# A minibinder against a JAB domain-containing protein

## The target surface

The binder covered a largely helical surface of a JAB domain-containing protein from Anaerobutyricum, where leucines and isoleucines lay among polar and charged side chains, with a small patch of strand alongside. All structures and outcomes described here were computed, and none was measured.

Target sequence: MVPIYFYDEKSNGLLVDYYVLCDSKQLINTNQLVSLLEREFRLSDSASEIFLAIYWSQTYDCKGILFVSKGVNDNSNFKYSIAIKGGILLKASSFSLVHNHPNKSLHFSLADCQTTKHFKNLGKILDIPLHEHVLIANHDYAVLKGGEFYEDDE

Starting binder, 92 residues: MEKKKAKVTVVYIRRDGKEGRVSKELDENNIKQMLNYIKESEDKQAAANLMADIILVKIVGYLPYSEIARIKEVEIEFSDGEKHTIEADVKY

The two are predicted to dock like this:
Amino acid sequence: MVPIYFYDEKSNGLLVDYYVLCDSKQLINTNQLVSLLEREFRLSDSASEIFLAIYWSQTYDCKGILFVSKGVNDNSNFKYSIAIKGGILLKASSFSLVHNHPNKSLHFSLADCQTTKHFKNLGKILDIPLHEHVLIANHDYAVLKGGEFYEDDE
Amino acid sequence: MEKKKAKVTVVYIRRDGKEGRVSKELDENNIKQMLNYIKESEDKQAAANLMADIILVKIVGYLPYSEIARIKEVEIEFSDGEKHTIEADVKY
């Protein structure tokens, strides 16, 4: 079973919204993760951009899924802050990012790539490395893995 | 070789207006990377505020915002005795 978290402004905490019945050890497989997230959040059919963080143990068990934001009004500083704090609070060894495109494009935009690079940098600073960033659209997905981004001095 | 630790102290103001402090030894290389993140940022105050907020959560292990009204600063003492202060203005 895997907890789905959200940030609750009233309690100032990360709270469990509900639990998903699944094998937490299988979700590191991107096909399995995407299948679950499509079912739970209907990402290919959503009118809003949804941004999720997935937290991994050292053995790649899924520790939880955090609902980071929905829609275009989210402050990018909040997105970075709450997702990284989720990793700290859950004592994650690594994390993944997932978002969708309501326009059905499987293309990582420049902004998506910049966001990914920023999260990669924050993960490095905190020893919670970014494992991958998954884009879900049109019932398919695209993946940026850590080694697929150009780093300074590659 | 043993990884070096820095003593990191968050100086905060409680909701009742009194000053508080929490400290923890944290990985020195991570702290140096945080300082570099601030140095390289276009908006250094926003970067300092983000790092201070993250450090607070890393030290206490929960979201303390019902107790803490703001962060005043973060004091750092490196393993060689060198000291540094992150001037923050984080309000909750």

Helix 1 of the binder ran along the target from H118 to D127. Helix 2 crossed target S81, K85, I88, L89 and L126, and the following loop reached target Y7, N12 and G13. Each step applied one or two substitutions to the incumbent, the best design so far, and was judged against it.

## Helix 2 and its following loop

Step 1, Y62->F/L63->S, was predicted to diminish binding. Loop position 62 only grazed target L89 with either ring. Binder L63, however, had nestled against target Y7, N12, G13 and L89, and the small, polar serine kept only faint contact there. Lost nonpolar packing was the likelier cause, although the substitutions were not separated. The starting design remained the incumbent.

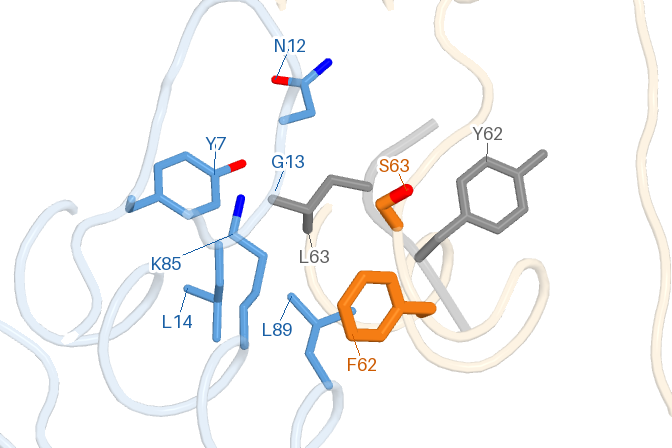
Y62->F/L63->S beside target Y7, N12, G13, K85 and L89, with old side chains in gray, new ones in orange and target residues in blue. Dashes in these pictures mark polar contacts in a single prediction; the text counts only contacts that most of the models share.

In step 2, I54->V/L63->P was predicted to destabilize the complex severely and was discarded. In helix 2, valine retained the isoleucine's contact with target L126 and added target I88. Proline kept no steady contact, the binder shifted, and its Y65 lost a hydrogen bond to target K85. Proline restricts the backbone, so it may have distorted the loop as well as removing the leucine's packing.

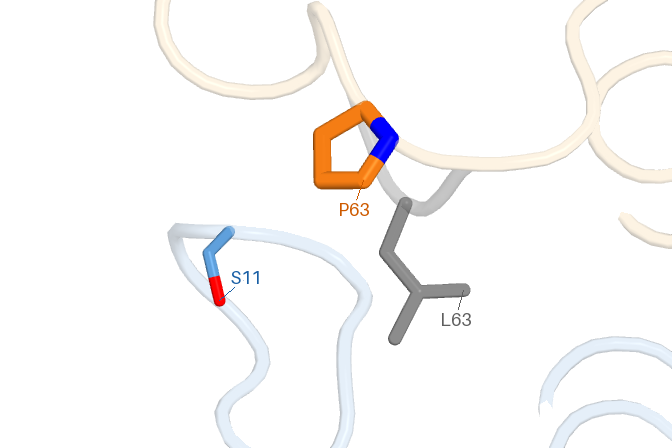
L63->P near target S11, with the old binder superimposed on the new pose.

## The helices and the first strand

Step 3 tested M34->N, which was expected to give a much weaker binder and was not kept. The methionine in helix 1 had rested against target I125, whereas asparagine merely brushed target I125 and L126. Binder N30 also lost its hydrogen bonds to target D127 and the I125 backbone. Asparagine was probably too short to cover this nonpolar patch.

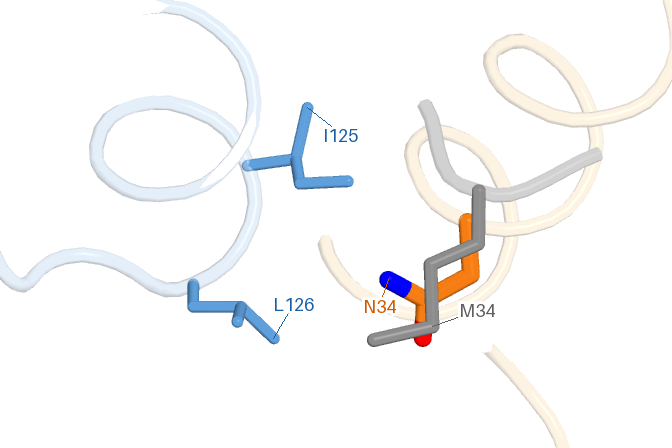
M34->N beside target I125 and L126.

K58->L, in step 4, was predicted to boost binding. The lysine in helix 2 had lain against target I88, and leucine kept that contact while also engaging target L126. An uncharged, branched side chain plausibly suited these aliphatic neighbours better. Although binder N30 lost its hydrogen bond to the backbone of target I125, this variant became the incumbent.

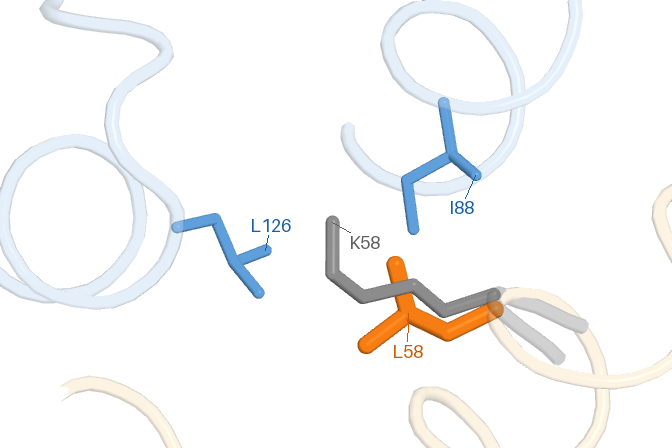
K58->L beside target I88 and L126.

Step 5 introduced K5->Q, which was predicted to be harmless but of no benefit. Neither side chain at this site in strand 1 made lasting contact with the target, and the incumbent stood.

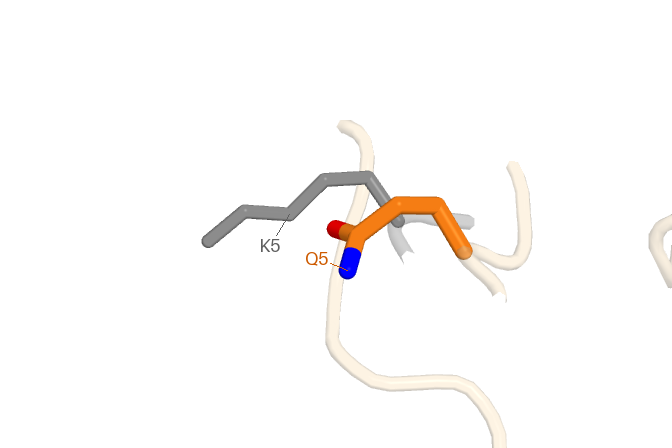
K5->Q, with no target residue close enough to be drawn.

## Around target K85 and H118

In step 6, D53->E/Y65->W was predicted to be very harmful and was set aside. Glutamate in helix 2 preserved the aspartate's salt bridge to target K85 and hydrogen-bonded to target S81. In the loop, tryptophan stayed against target N12 and bonded to its backbone, but the tyrosine's hydrogen bond to target K85 disappeared. That loss, or the extra bulk of either new residue, may have outweighed the gains.

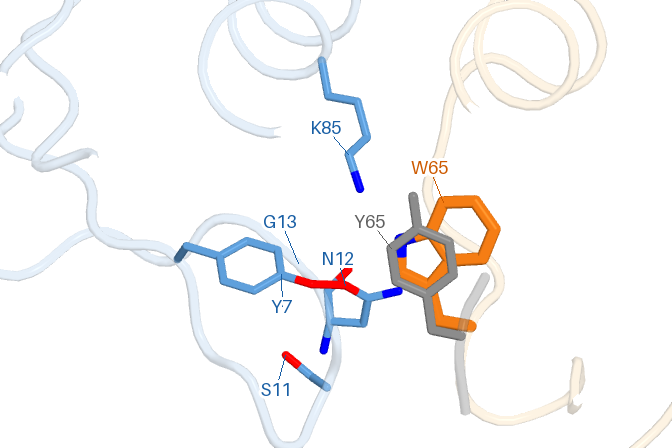
Y65->W beside target Y7, S11, N12, G13 and K85.

Step 7, M34->E/L50->M, was predicted to stabilize the complex, and both substitutions were carried forward. Glutamate maintained position 34's contact with target I125, reached target L122 and hydrogen-bonded to target H118. In helix 2, L50 had met target S81 and L122, and the flexible methionine extended this to target Y80, H118 and F119. Helix 1 contacts were redistributed, with binder N30 gaining a hold on target K124 and I125 while binder Y37 released target L122 and I125. Either substitution, or both, could have supplied the benefit.

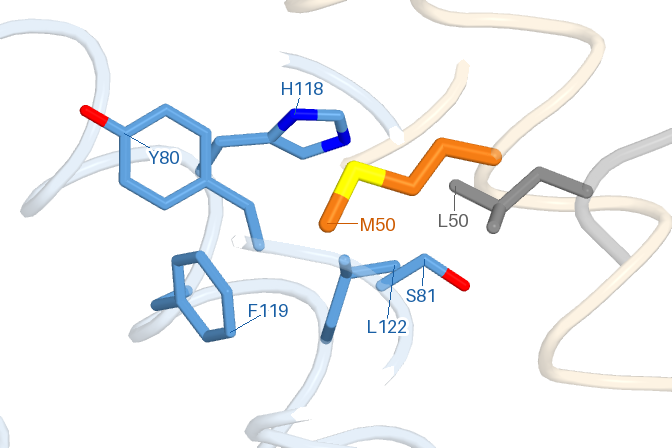
L50->M among target Y80, S81, H118, F119 and L122.

A far weaker binder was expected from E34->T/I54->V in step 8, so the incumbent was retained. Threonine lost the glutamate's hydrogen bond to target H118 and its packing with target L122, and scarcely reached target I125. Binder I54 had by now contacted target S81, I84, K85 and L126, of which valine kept only L126. Both shorter side chains probably left gaps, though their separate costs were unknown.

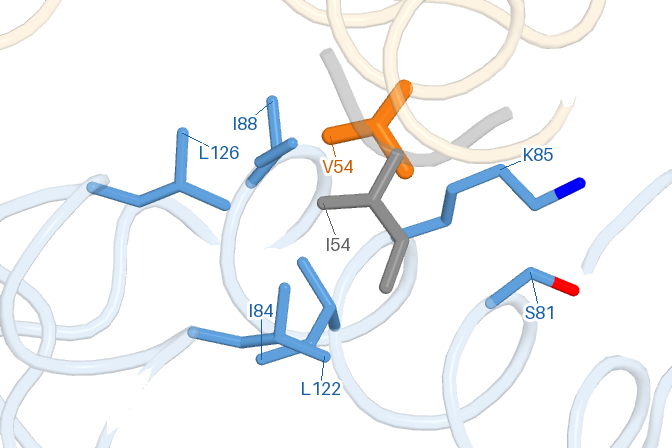
I54->V among target S81, I84, K85, I88, L122 and L126.

## The loops and helix flanks

Step 9 combined I55->G/L63->I and was predicted to diminish binding sharply. Binder I55 had only skimmed target I125, but glycine, which made no stable contact, tends to loosen helices. Isoleucine at 63 held target L89 while giving up the leucine's contacts with target Y7, N12 and K85, and the binder moved on the surface. Shape may therefore have mattered at 63 as well as hydrophobicity, although the glycine confounded that reading. Neither substitution was kept.

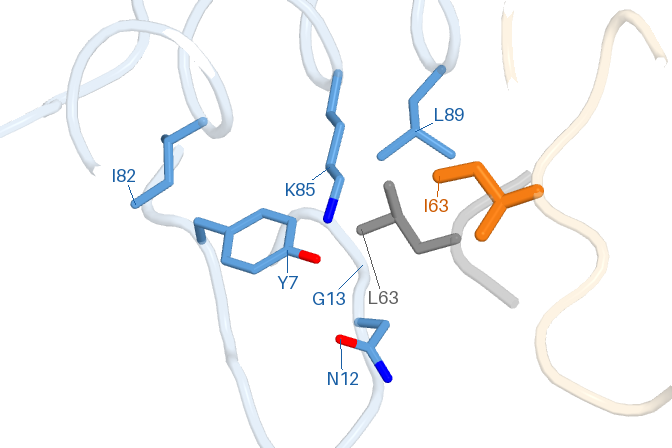
L63->I beside target Y7, N12, G13, I82, K85 and L89.

Q33->Y/S66->T, in step 10, was predicted to be harmful and was dropped. The glutamine in helix 1 had lightly touched target N121 and K124, whereas tyrosine settled against target K117, H118 and N121. Loop position 66 lost a marginal contact with target N12. Meanwhile, binder N30 let go of target K124, and binder I31 of target I125, suggesting that the ring was accommodated at the expense of existing contacts.

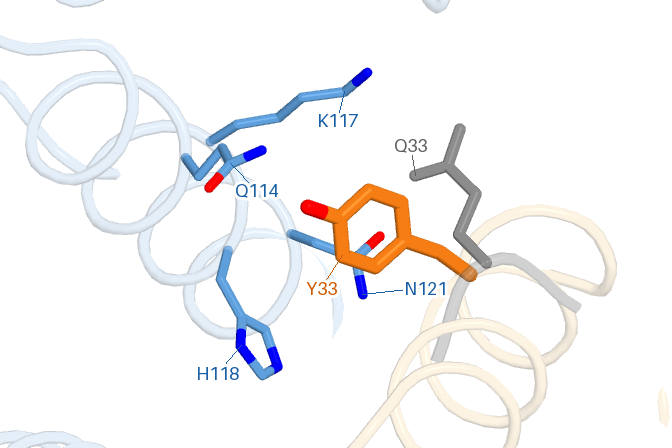
Q33->Y beside target Q114, K117, H118 and N121, with the old binder superimposed on the new pose.

In step 11, L58->K/L63->R was predicted to destabilize the complex greatly, leaving the incumbent in place. Binder L58 had contacted target L126, and binder L63 had contacted target Y7, N12, K85 and L89. The variant could not be placed reliably, so its contacts were unknown. It reversed the favorable change of step 4 and put a positive charge in a position that had faced target K85, and both may have contributed.

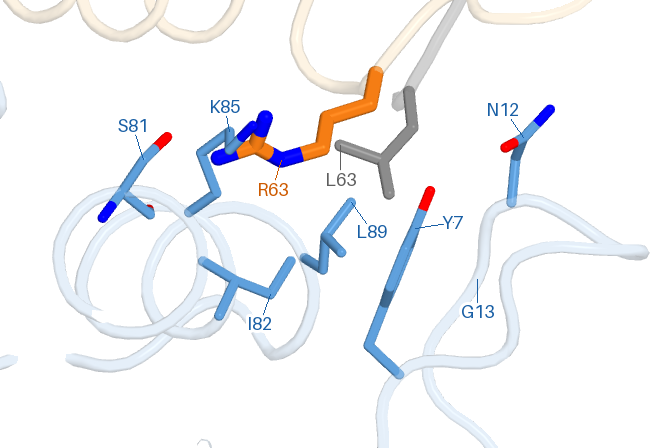
L63->R near target Y7, N12, K85 and L89, with the variant superimposed on the earlier design's pose.

Step 12, R15->K, was predicted to be neutral and was not adopted. The substitution conserved the charge of a loop position where neither residue steadily engaged the target. Binder D53 and V90 picked up contacts with target F78, without evident benefit.

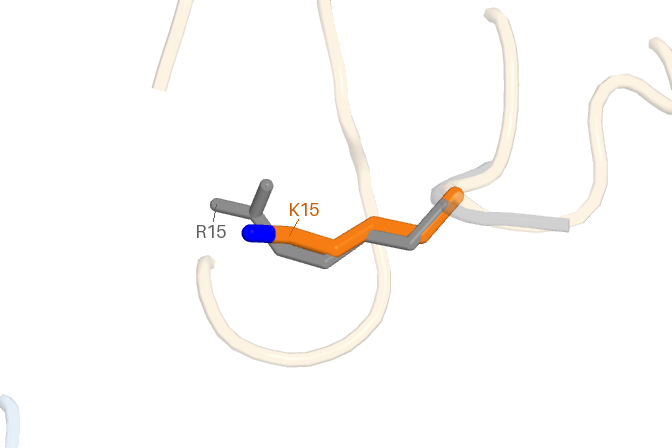
R15->K, with no target residue near enough to be shown.

## Helix 1 and the periphery

For step 13, Y37->N/D53->E, a much weaker binder was expected, and the incumbent stayed. The tyrosine in helix 1 had hydrogen-bonded to the backbone of target Q114 and leaned on target K117 and H118, while asparagine reached only H118. Glutamate kept the salt bridge to target K85 but lost the aspartate's hydrogen bond to target S81. Removal of the ring was a plausible cause, yet D53->E had also featured in step 6 and could have shared the blame.

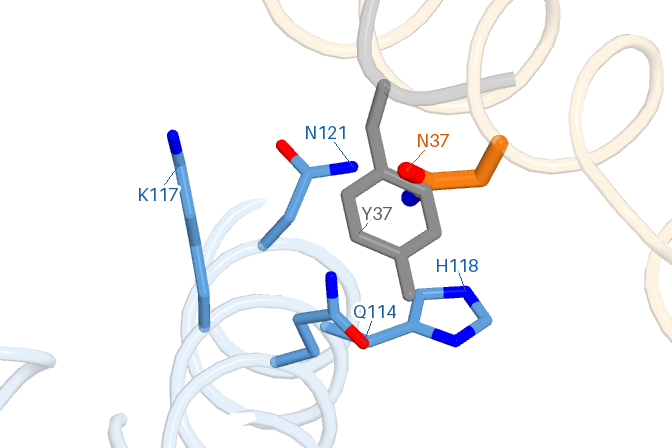
Y37->N beside target Q114, K117, H118 and N121.

A69->S, in step 14, was predicted to diminish binding and was rejected. Neither residue at this strand 3 position had a persistent target contact. Binder Y37 lost its hydrogen bond to the backbone of target Q114, but the local contacts did not explain the result.

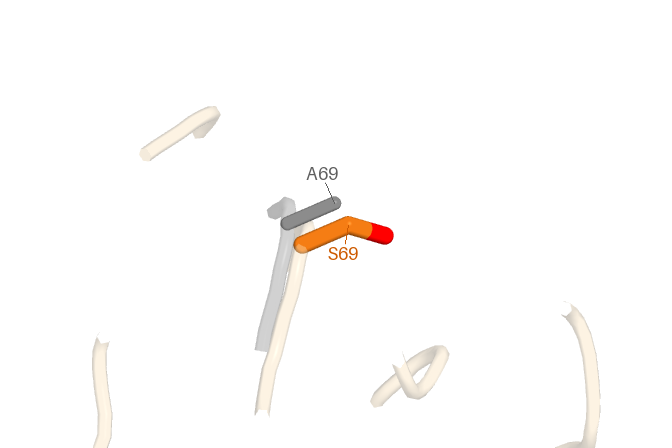
A69->S, with no target residue close enough to be drawn.

Step 15 made the substitution N36->K, which was predicted to leave binding about the same. Although in helix 1, this position engaged the target steadily with neither side chain. The contacts with target F78 seen in step 12 reappeared, and the incumbent was unchanged.

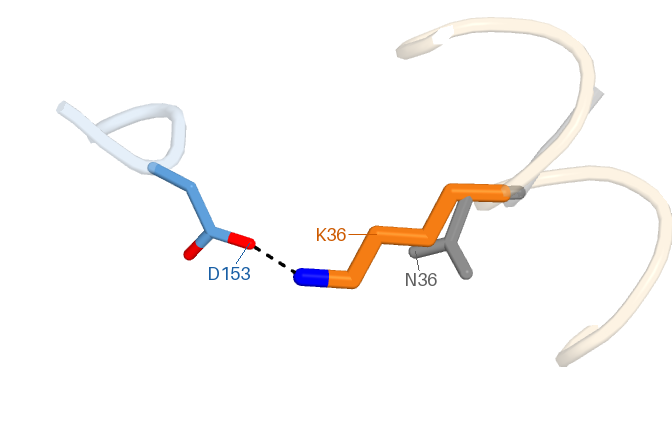
N36->K with target D153.

In step 16, E40->N was predicted to be harmless, without displacing the incumbent. It removed a negative charge from helix 1 at a site that lacked lasting target contact both before and after.

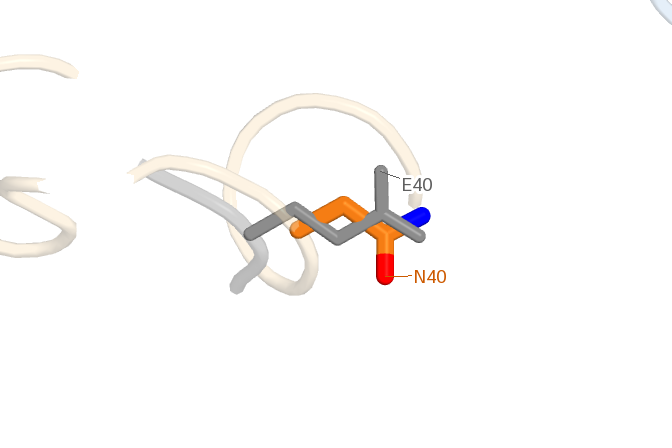
E40->N, with no target residue near enough to be shown.

## The interface as a whole

The best design overall arose in step 7. It carried M34->E/L50->M/K58->L and was expected to be a stronger binder than the starting design, with a confidently predicted interface.

Final binder: MEKKKAKVTVVYIRRDGKEGRVSKELDENNIKQELNYIKESEDKQAAANMMADIILVLIVGYLPYSEIARIKEVEIEFSDGEKHTIEADVKY

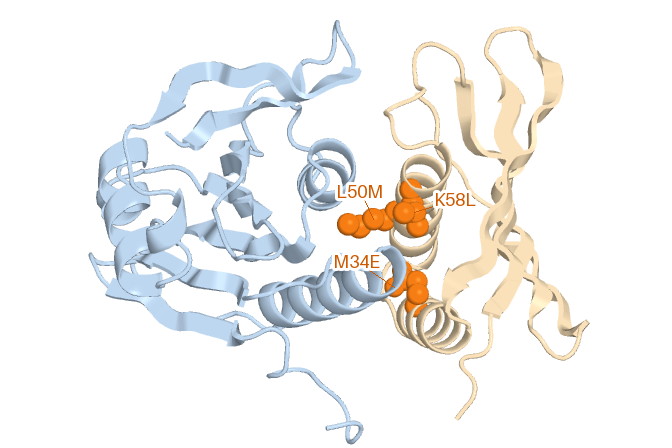
The whole final complex, with the target in pale blue, the binder in pale orange and side chains that differ from the start as orange spheres.

The predictions favored a nonpolar face on helix 2, with M50 reaching the target's Y80, H118 and F119, and with I54, V57 and L58 covering the area around target I84, I88 and L126. Of the retained substitutions, only leucine at 58 was shown to help on its own. In the loop they favored leucine at 63, against target Y7, N12, K85 and L89. Every variant replacing it fared worse, though each also carried a second substitution.

Around this core, the predictions favored side chains able both to pack and to form polar bonds. Position 34 appeared to need the reach of methionine or glutamate to cover target I125. Binder Y37 spanned target Q114, K117 and H118, binder N30 held the backbone of target K124, and binder D53 and Y65 shared target K85. The predictions disfavored variants with shorter side chains at 34, 37 or 54, glutamate at 53, glycine at 55, or positive charges at 58 and 63. New aromatic contacts at 33 came with no net gain. Substitutions outside the interface were mostly neutral, although A69->S showed that they could still carry a predicted cost.